User: The target is a BON domain-containing protein from Alcaligenaceae.

Target sequence: MIRNKLSRAVVMGAAVLALGACAGDPTPRDTAQYTEDASINTNVQAAVVGVPGVHANNIQVTTYEGVVTLRGTVDNKLAAQNAIQAARQVAGVKKVNFDLQLAQR

Starting binder: DEDEELKRLLRQIIKELEKIVNKEKVSASEIIDTLKVARKIIKARAKYSKKAKKVLVLIHQTRKQFKRLKKPGAKSDELKKVLQALINNLKKFV

Expert: All structures and binding effects here are computed, and none has been measured.

User: What does K50E do in the binder's third helix?

Expert: It is computed to be neutral. Neither the lysine nor the glutamate version settles into a reliable position on the target, so there are no contacts to compare. The starting binder stays.

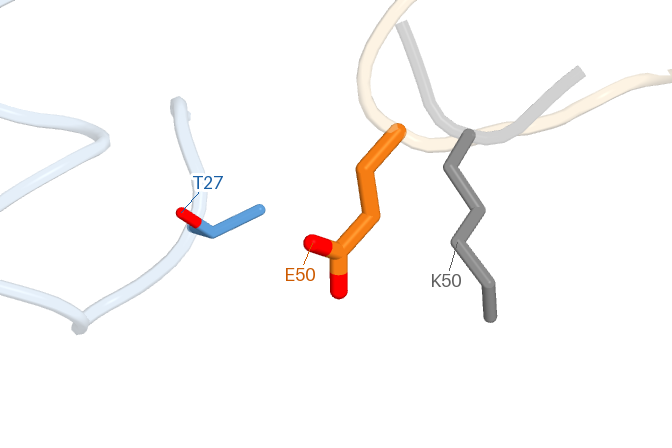
K50E near target Thr27, with the old binder overlaid on the new pose, the old side chain gray, the new one orange and target residues blue. Here and below, any dashes link polar atoms that lie close in one sampled model; the discussion ignores those that don't recur across predictions.

User: And P72M, in the same helix?

Expert: The computed effect is again neutral. Methionine offers a longer, flexible hydrophobic side chain, but the binder's placement stays uncertain and the mutation is dropped.

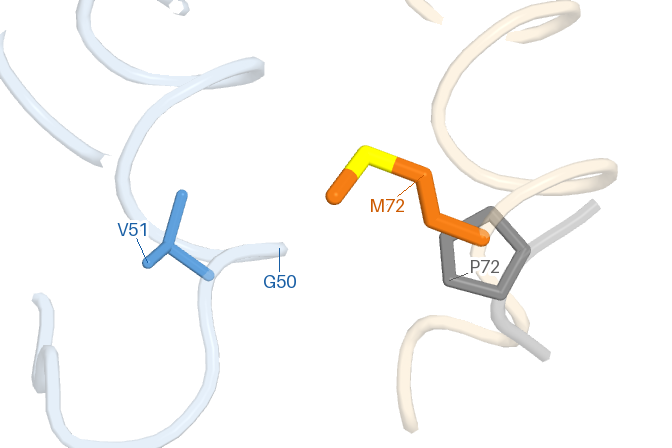
P72M near target Gly50 and Val51, with the old binder overlaid.

User: What about E78L+V82L+A85Y in the fourth helix?

Expert: That combination is computed to be unfavorable and is discarded. It adds hydrophobic bulk, but with no dependable binding mode before or after, contacts cannot explain the decline.

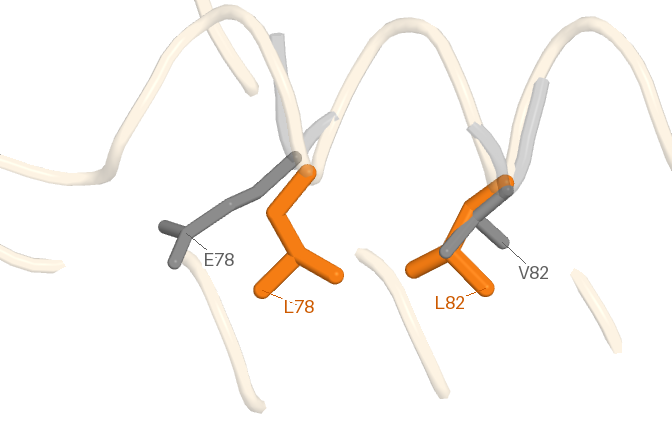
E78L and V82L, with the old binder overlaid and no target residue close enough to draw.

User: How does K53D+R68E fare?

Expert: It is computed to be strongly favorable and becomes the best design so far. The binder now has a defined pose, although its Asp53 only grazes target Ala56 and Asn57, and its Glu68 has no lasting partner. Both mutations turn positive charges negative on the third helix, so electrostatics may be responsible, but their shares cannot be separated.

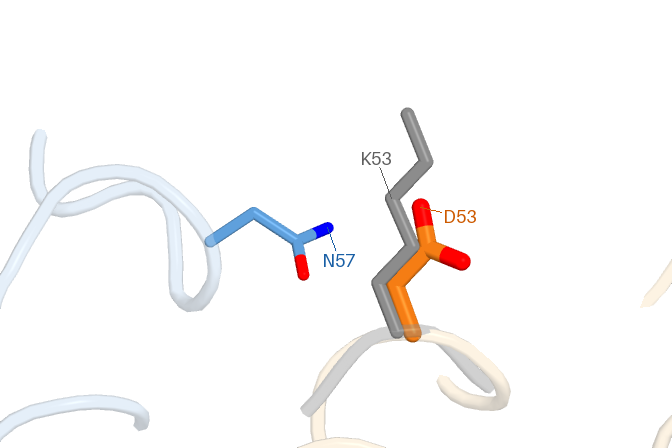
K53D beside target Asn57.

User: Building on that, what does N89L do?

Expert: The computed effect is strongly unfavorable. In the fourth helix, binder Asn89 hydrogen-bonds to target Asn43 and rests against Ala46. Leucine is similar in size but cannot make that bond, which probably explains why the defined pose disappears.

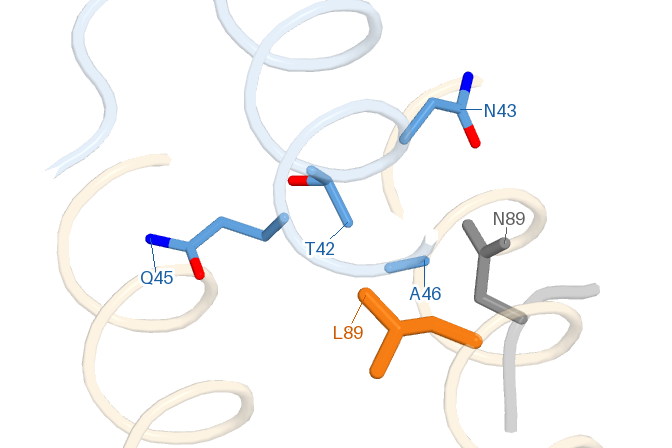
N89L with target Thr42, Asn43, Gln45 and Ala46.

User: And V57F+V82T?

Expert: This pair is also computed to be strongly unfavorable. Binder Val57 sat against target Ala56 and Asn57, and binder Val82 against target Thr35 and Ala38. Afterward the placement is unreliable. Phenylalanine may be too bulky or threonine too polar for these snug spots.

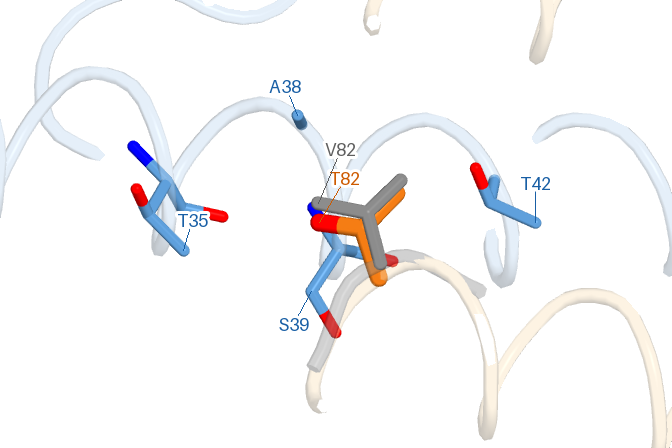
V82T with target Thr35, Ala38, Ser39 and Thr42.

User: What happens with K50E on the best design so far?

Expert: Here it is computed to be favorable, and it is kept. Binder Lys50 had no consistent partner, whereas Glu50 hydrogen-bonds to His55 in a target loop. The design improves despite losing a bond from binder Glu78 to target Thr31. Unlike in the first round, there is an established pose, which presumably puts the carboxylate within reach of the histidine.

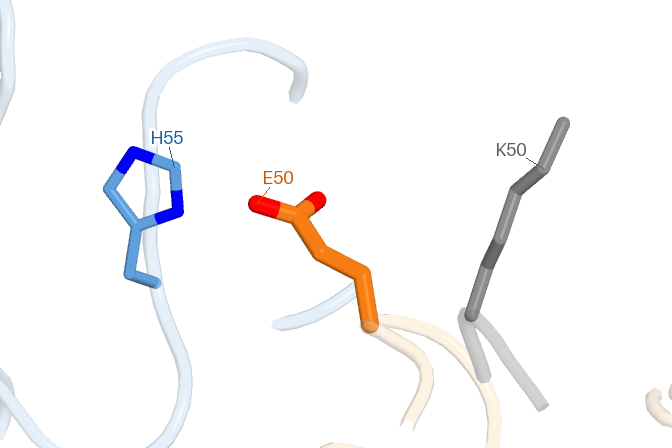
K50E beside target His55, with the old binder overlaid.

User: What about E50V+A74K+N89L?

Expert: Together they are computed to be strongly unfavorable, leaving no trustworthy pose. The mutations remove the groups that bond to target His55 and Asn43, and put a long charged chain where the binder's loop residue Ala74 brushed target Thr31. N89L was damaging alone, so the other two cannot be judged.

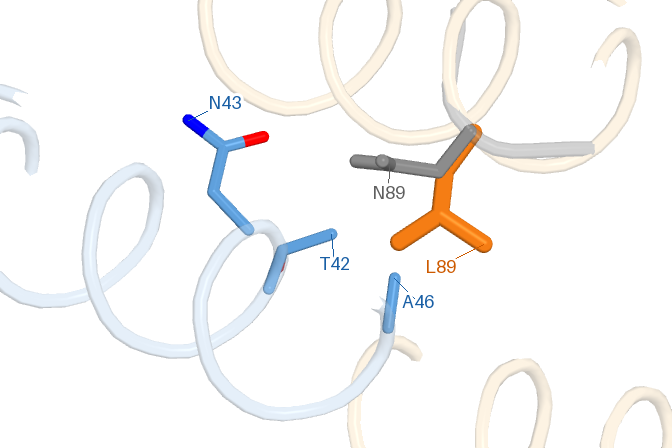
N89L with target Thr42, Asn43 and Ala46, the variant overlaid on the earlier pose.

User: And V57Q+L58H+N89W?

Expert: The set is computed to be strongly unfavorable, and the docking becomes uncertain. Polar groups replace binder Val57, which met target Ala56 and Asn57, and binder Leu58, which met target Gln45 and Ala46. A large ring also replaces the amide that bonded to target Asn43. Any of these could spoil the fit.

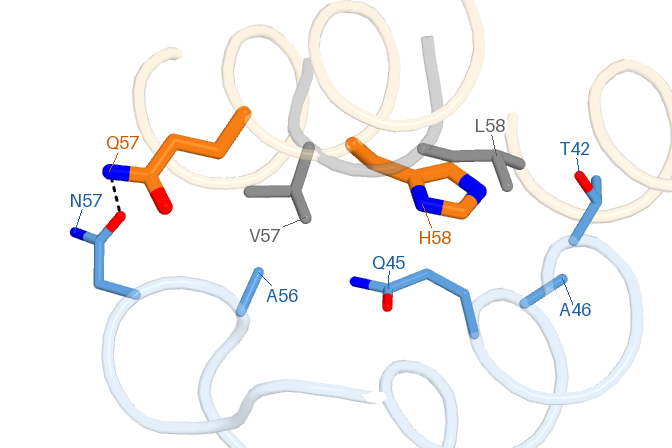
V57Q and L58H with target Thr42, Gln45, Ala46, Ala56 and Asn57.

User: What does the small, polar substitution N89S do?

Expert: It too is computed to be strongly unfavorable. The binder stays docked, but its Ser89 only skims target Thr42, Asn43 and Ala46, and the hydrogen bond is gone. Polarity alone seems insufficient: the site appears to need asparagine's reach and amide geometry.

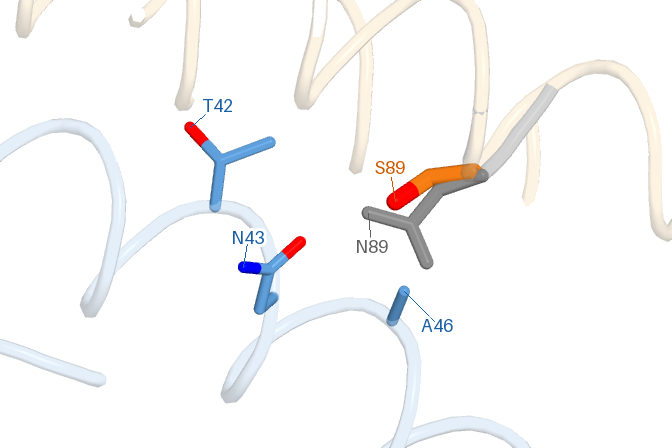
N89S with target Thr42, Asn43 and Ala46, with the old binder overlaid.

User: How about K54A+L58V+L86A?

Expert: A strongly unfavorable effect is computed, with no clear binding mode left. Binder Lys54 lay against target Val49, binder Leu58 against target Gln45 and Ala46, and binder Leu86 lightly against target Thr42. Shortening all three plausibly leaves gaps at the interface or within the binder.

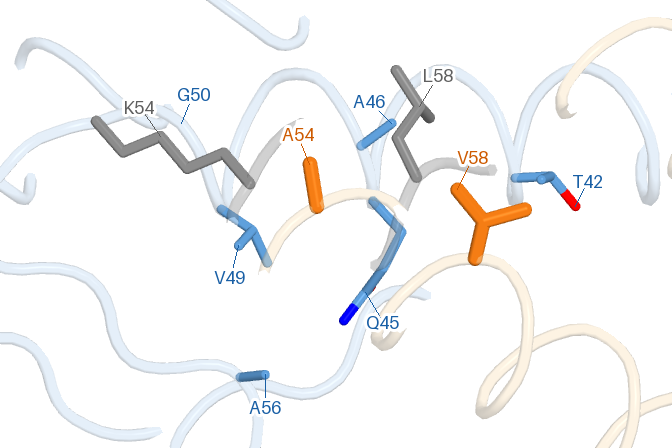
L58V and K54A with target Thr42, Gln45, Ala46, Val49, Gly50 and Ala56.

User: And D53N?

Expert: It is computed to be unfavorable. Both side chains make only glancing contact with target Ala56 and Asn57, so contacts do not explain it. Asparagine keeps the shape but drops the charge, suggesting that a negative charge helps here. Binder Asp53 stays.

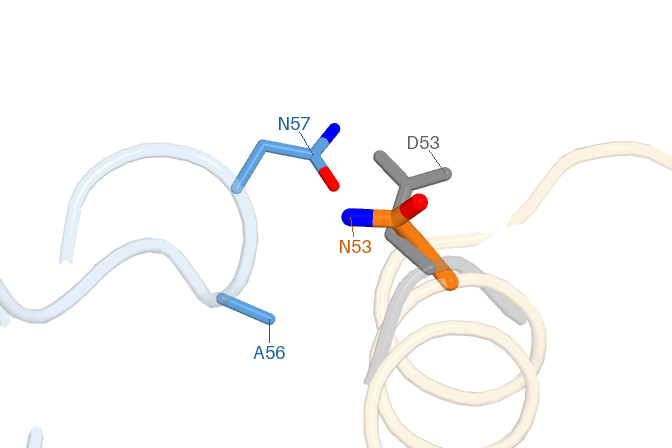
D53N beside target Ala56 and Asn57.

User: What comes of L58V+E68K+L86R?

Expert: This is computed to be strongly unfavorable, and the pose is no longer dependable. Binder position 58 gets shorter beside target Gln45 and Ala46, while positive charges arrive where binder Glu68 grazed target Tyr34 and binder Leu86 grazed target Thr42. Lost packing and added charge are both possible causes.

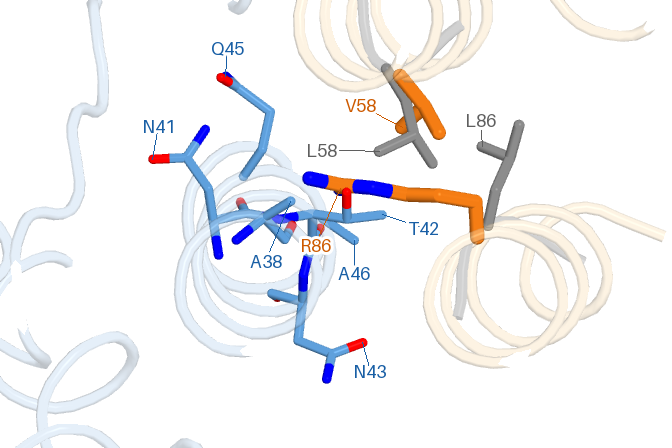
L58V and L86R with target Ala38, Asn41, Thr42, Asn43, Gln45 and Ala46, the variant overlaid on the earlier pose.

User: And A74G+A85G+L86I?

Expert: These are computed to be strongly unfavorable as well, with the placement unresolved. Binder Ala74 lightly met target Thr31, while binder Ala85 sat against target Thr42, with binder Leu86 just reaching it. Glycine removes contact surface and, like branched isoleucine, suits a helix less well, so the fourth helix may suffer.

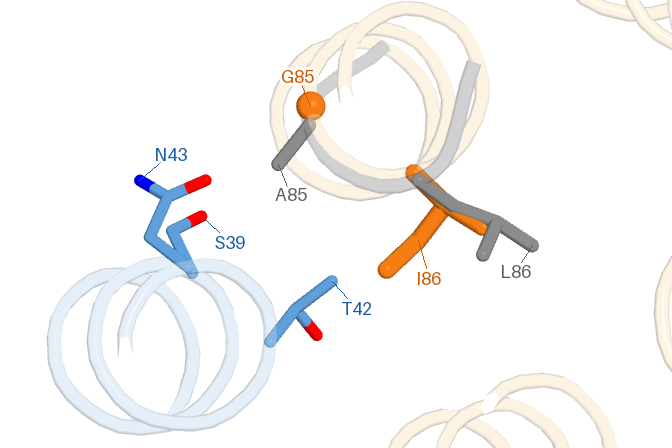
A85G and L86I with target Ser39, Thr42 and Asn43, the variant overlaid on the earlier pose.

User: What does P72M do on the best design so far?

Expert: This time it is computed to be strongly favorable, and it is carried forward. Binder Pro72 contacted only target Tyr34, while Met72 spreads across Asp30, Thr31 and Tyr34. Its flexible chain seems to fill space that proline could not reach.

The interface also shifts. Binder Leu58 gains contact with target Thr42, binder Gln65 hydrogen-bonds to that threonine, and binder Lys81 reaches target Ser39. Binder Gln61 and Gln65 lose contact with target Gln45 and Asn41, respectively.

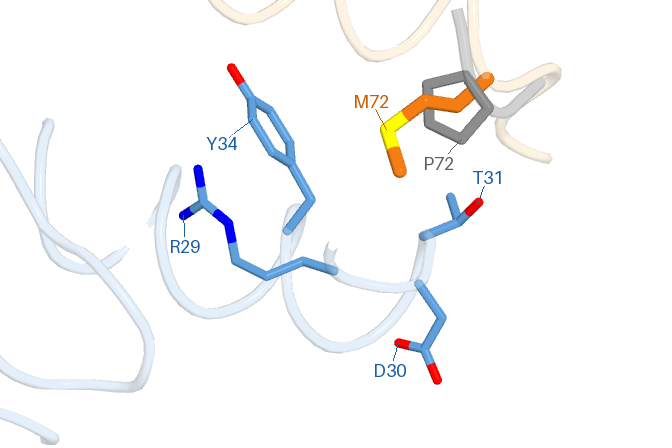
P72M with target Arg29, Asp30, Thr31 and Tyr34.

User: What about Q12E in the first helix?

Expert: Essentially no change is computed. Neither side chain engages the target consistently, which likely explains the indifference, and binder Gln12 remains.

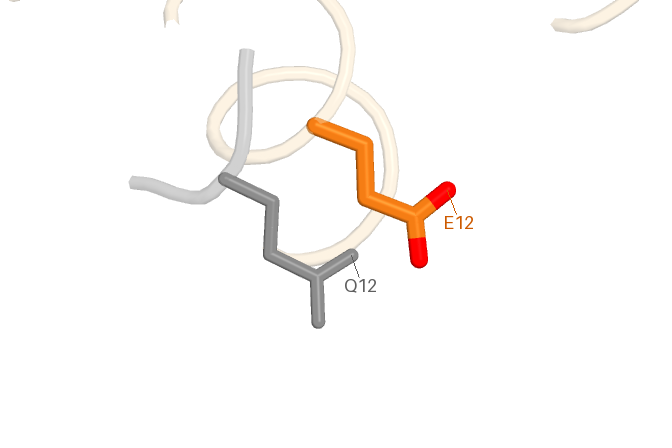
Q12E, with no target residue close enough to draw.

User: And Q65D+E78Q+Q84R?

Expert: The trio is computed to be favorable and joins the best design so far. Binder Asp65 gives up glutamine's hydrogen bond to target Thr42 for one to Tyr34, lying against that tyrosine and still meeting Ala38. Binder Gln78 keeps contact with target Thr35 but loses Thr31, and binder position 84 stays unengaged. The tyrosine bond is a plausible contributor, though no mutation is tested alone.

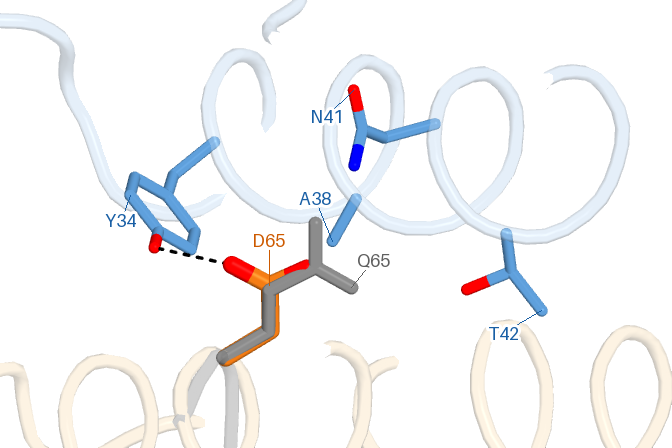
Q65D with target Tyr34, Ala38, Asn41 and Thr42.

User: How does K81R fare?

Expert: It is computed to be about neutral and is not adopted. Binder Lys81 forms a salt bridge with target Glu36 and lies along Thr35 and Ser39, while arginine keeps only Thr35. The contacts do not explain why that costs so little.

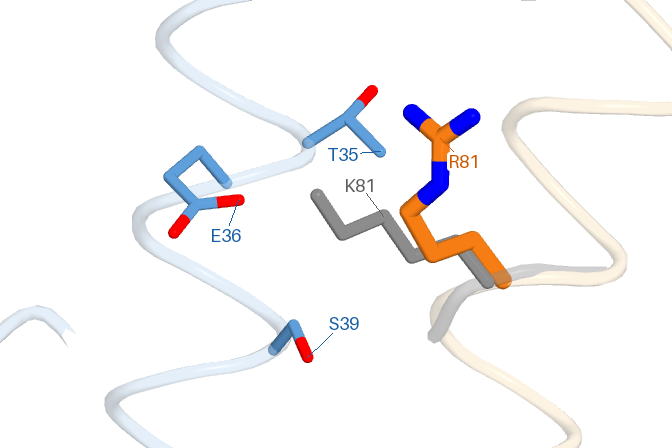
K81R with target Thr35, Glu36 and Ser39.

User: And L58W+Q78M+N89H?

Expert: The computed result is strongly unfavorable, with no reliable pose. Tryptophan may crowd the spot where binder Leu58 met target Thr42, Gln45 and Ala46. Methionine replaces an amide beside target Thr35, and histidine may not reproduce the bond from binder Asn89 to target Asn43. The blame cannot be divided.

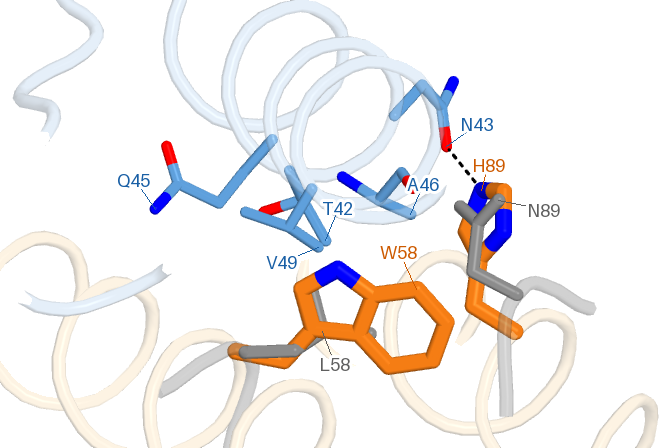
L58W and N89H with target Thr42, Asn43, Gln45, Ala46 and Val49.

User: Which design is best overall, and what does this target want?

Expert: The best carries K50E+K53D+Q65D+R68E+P72M+E78Q+Q84R. It is computed to be far more favorable than the start, with a confidently predicted interface.

Final binder: DEDEELKRLLRQIIKELEKIVNKEKVSASEIIDTLKVARKIIKARAKYSEKADKVLVLIHQTRKDFKELKKMGAKSDQLKKVLRALINNLKKFV

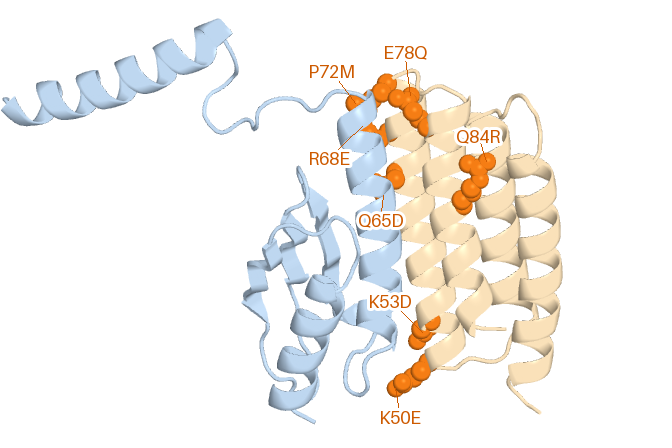
The final complex, with the target pale blue, the binder pale orange and side chains that differ from the start as orange spheres.

The predictions favor the binder's third and fourth helices lying along the target from Asp30 to Ala56. Single mutations give the clearest guidance: binder Asn89 to hydrogen-bond with target Asn43, binder Glu50 to bond with target His55, a negative charge at binder position 53, and flexible, hydrophobic binder Met72 against target Asp30, Thr31 and Tyr34.

Between these points, the modelled fit uses compact nonpolar side chains: binder Val57, Leu58, Leu69, Val82, Ala85 and Leu86 cover target Tyr34, Thr35, Ala38, Thr42, Gln45, Ala46 and Ala56. Polar support comes from binder Lys54 to the backbone of target Val49, binder Thr62 to target Thr42, and binder Asp65 to target Tyr34. Binder Lys81 pairs with target Glu36, although arginine does about as well without that bridge.

The predictions argue against replacing binder Asn89 or neutralizing binder Asp53. More tentatively, since those mutations came in groups, they also argue against shrinking, enlarging or adding polarity to the binder's nonpolar contacts at positions 57, 58, 82, 85 and 86.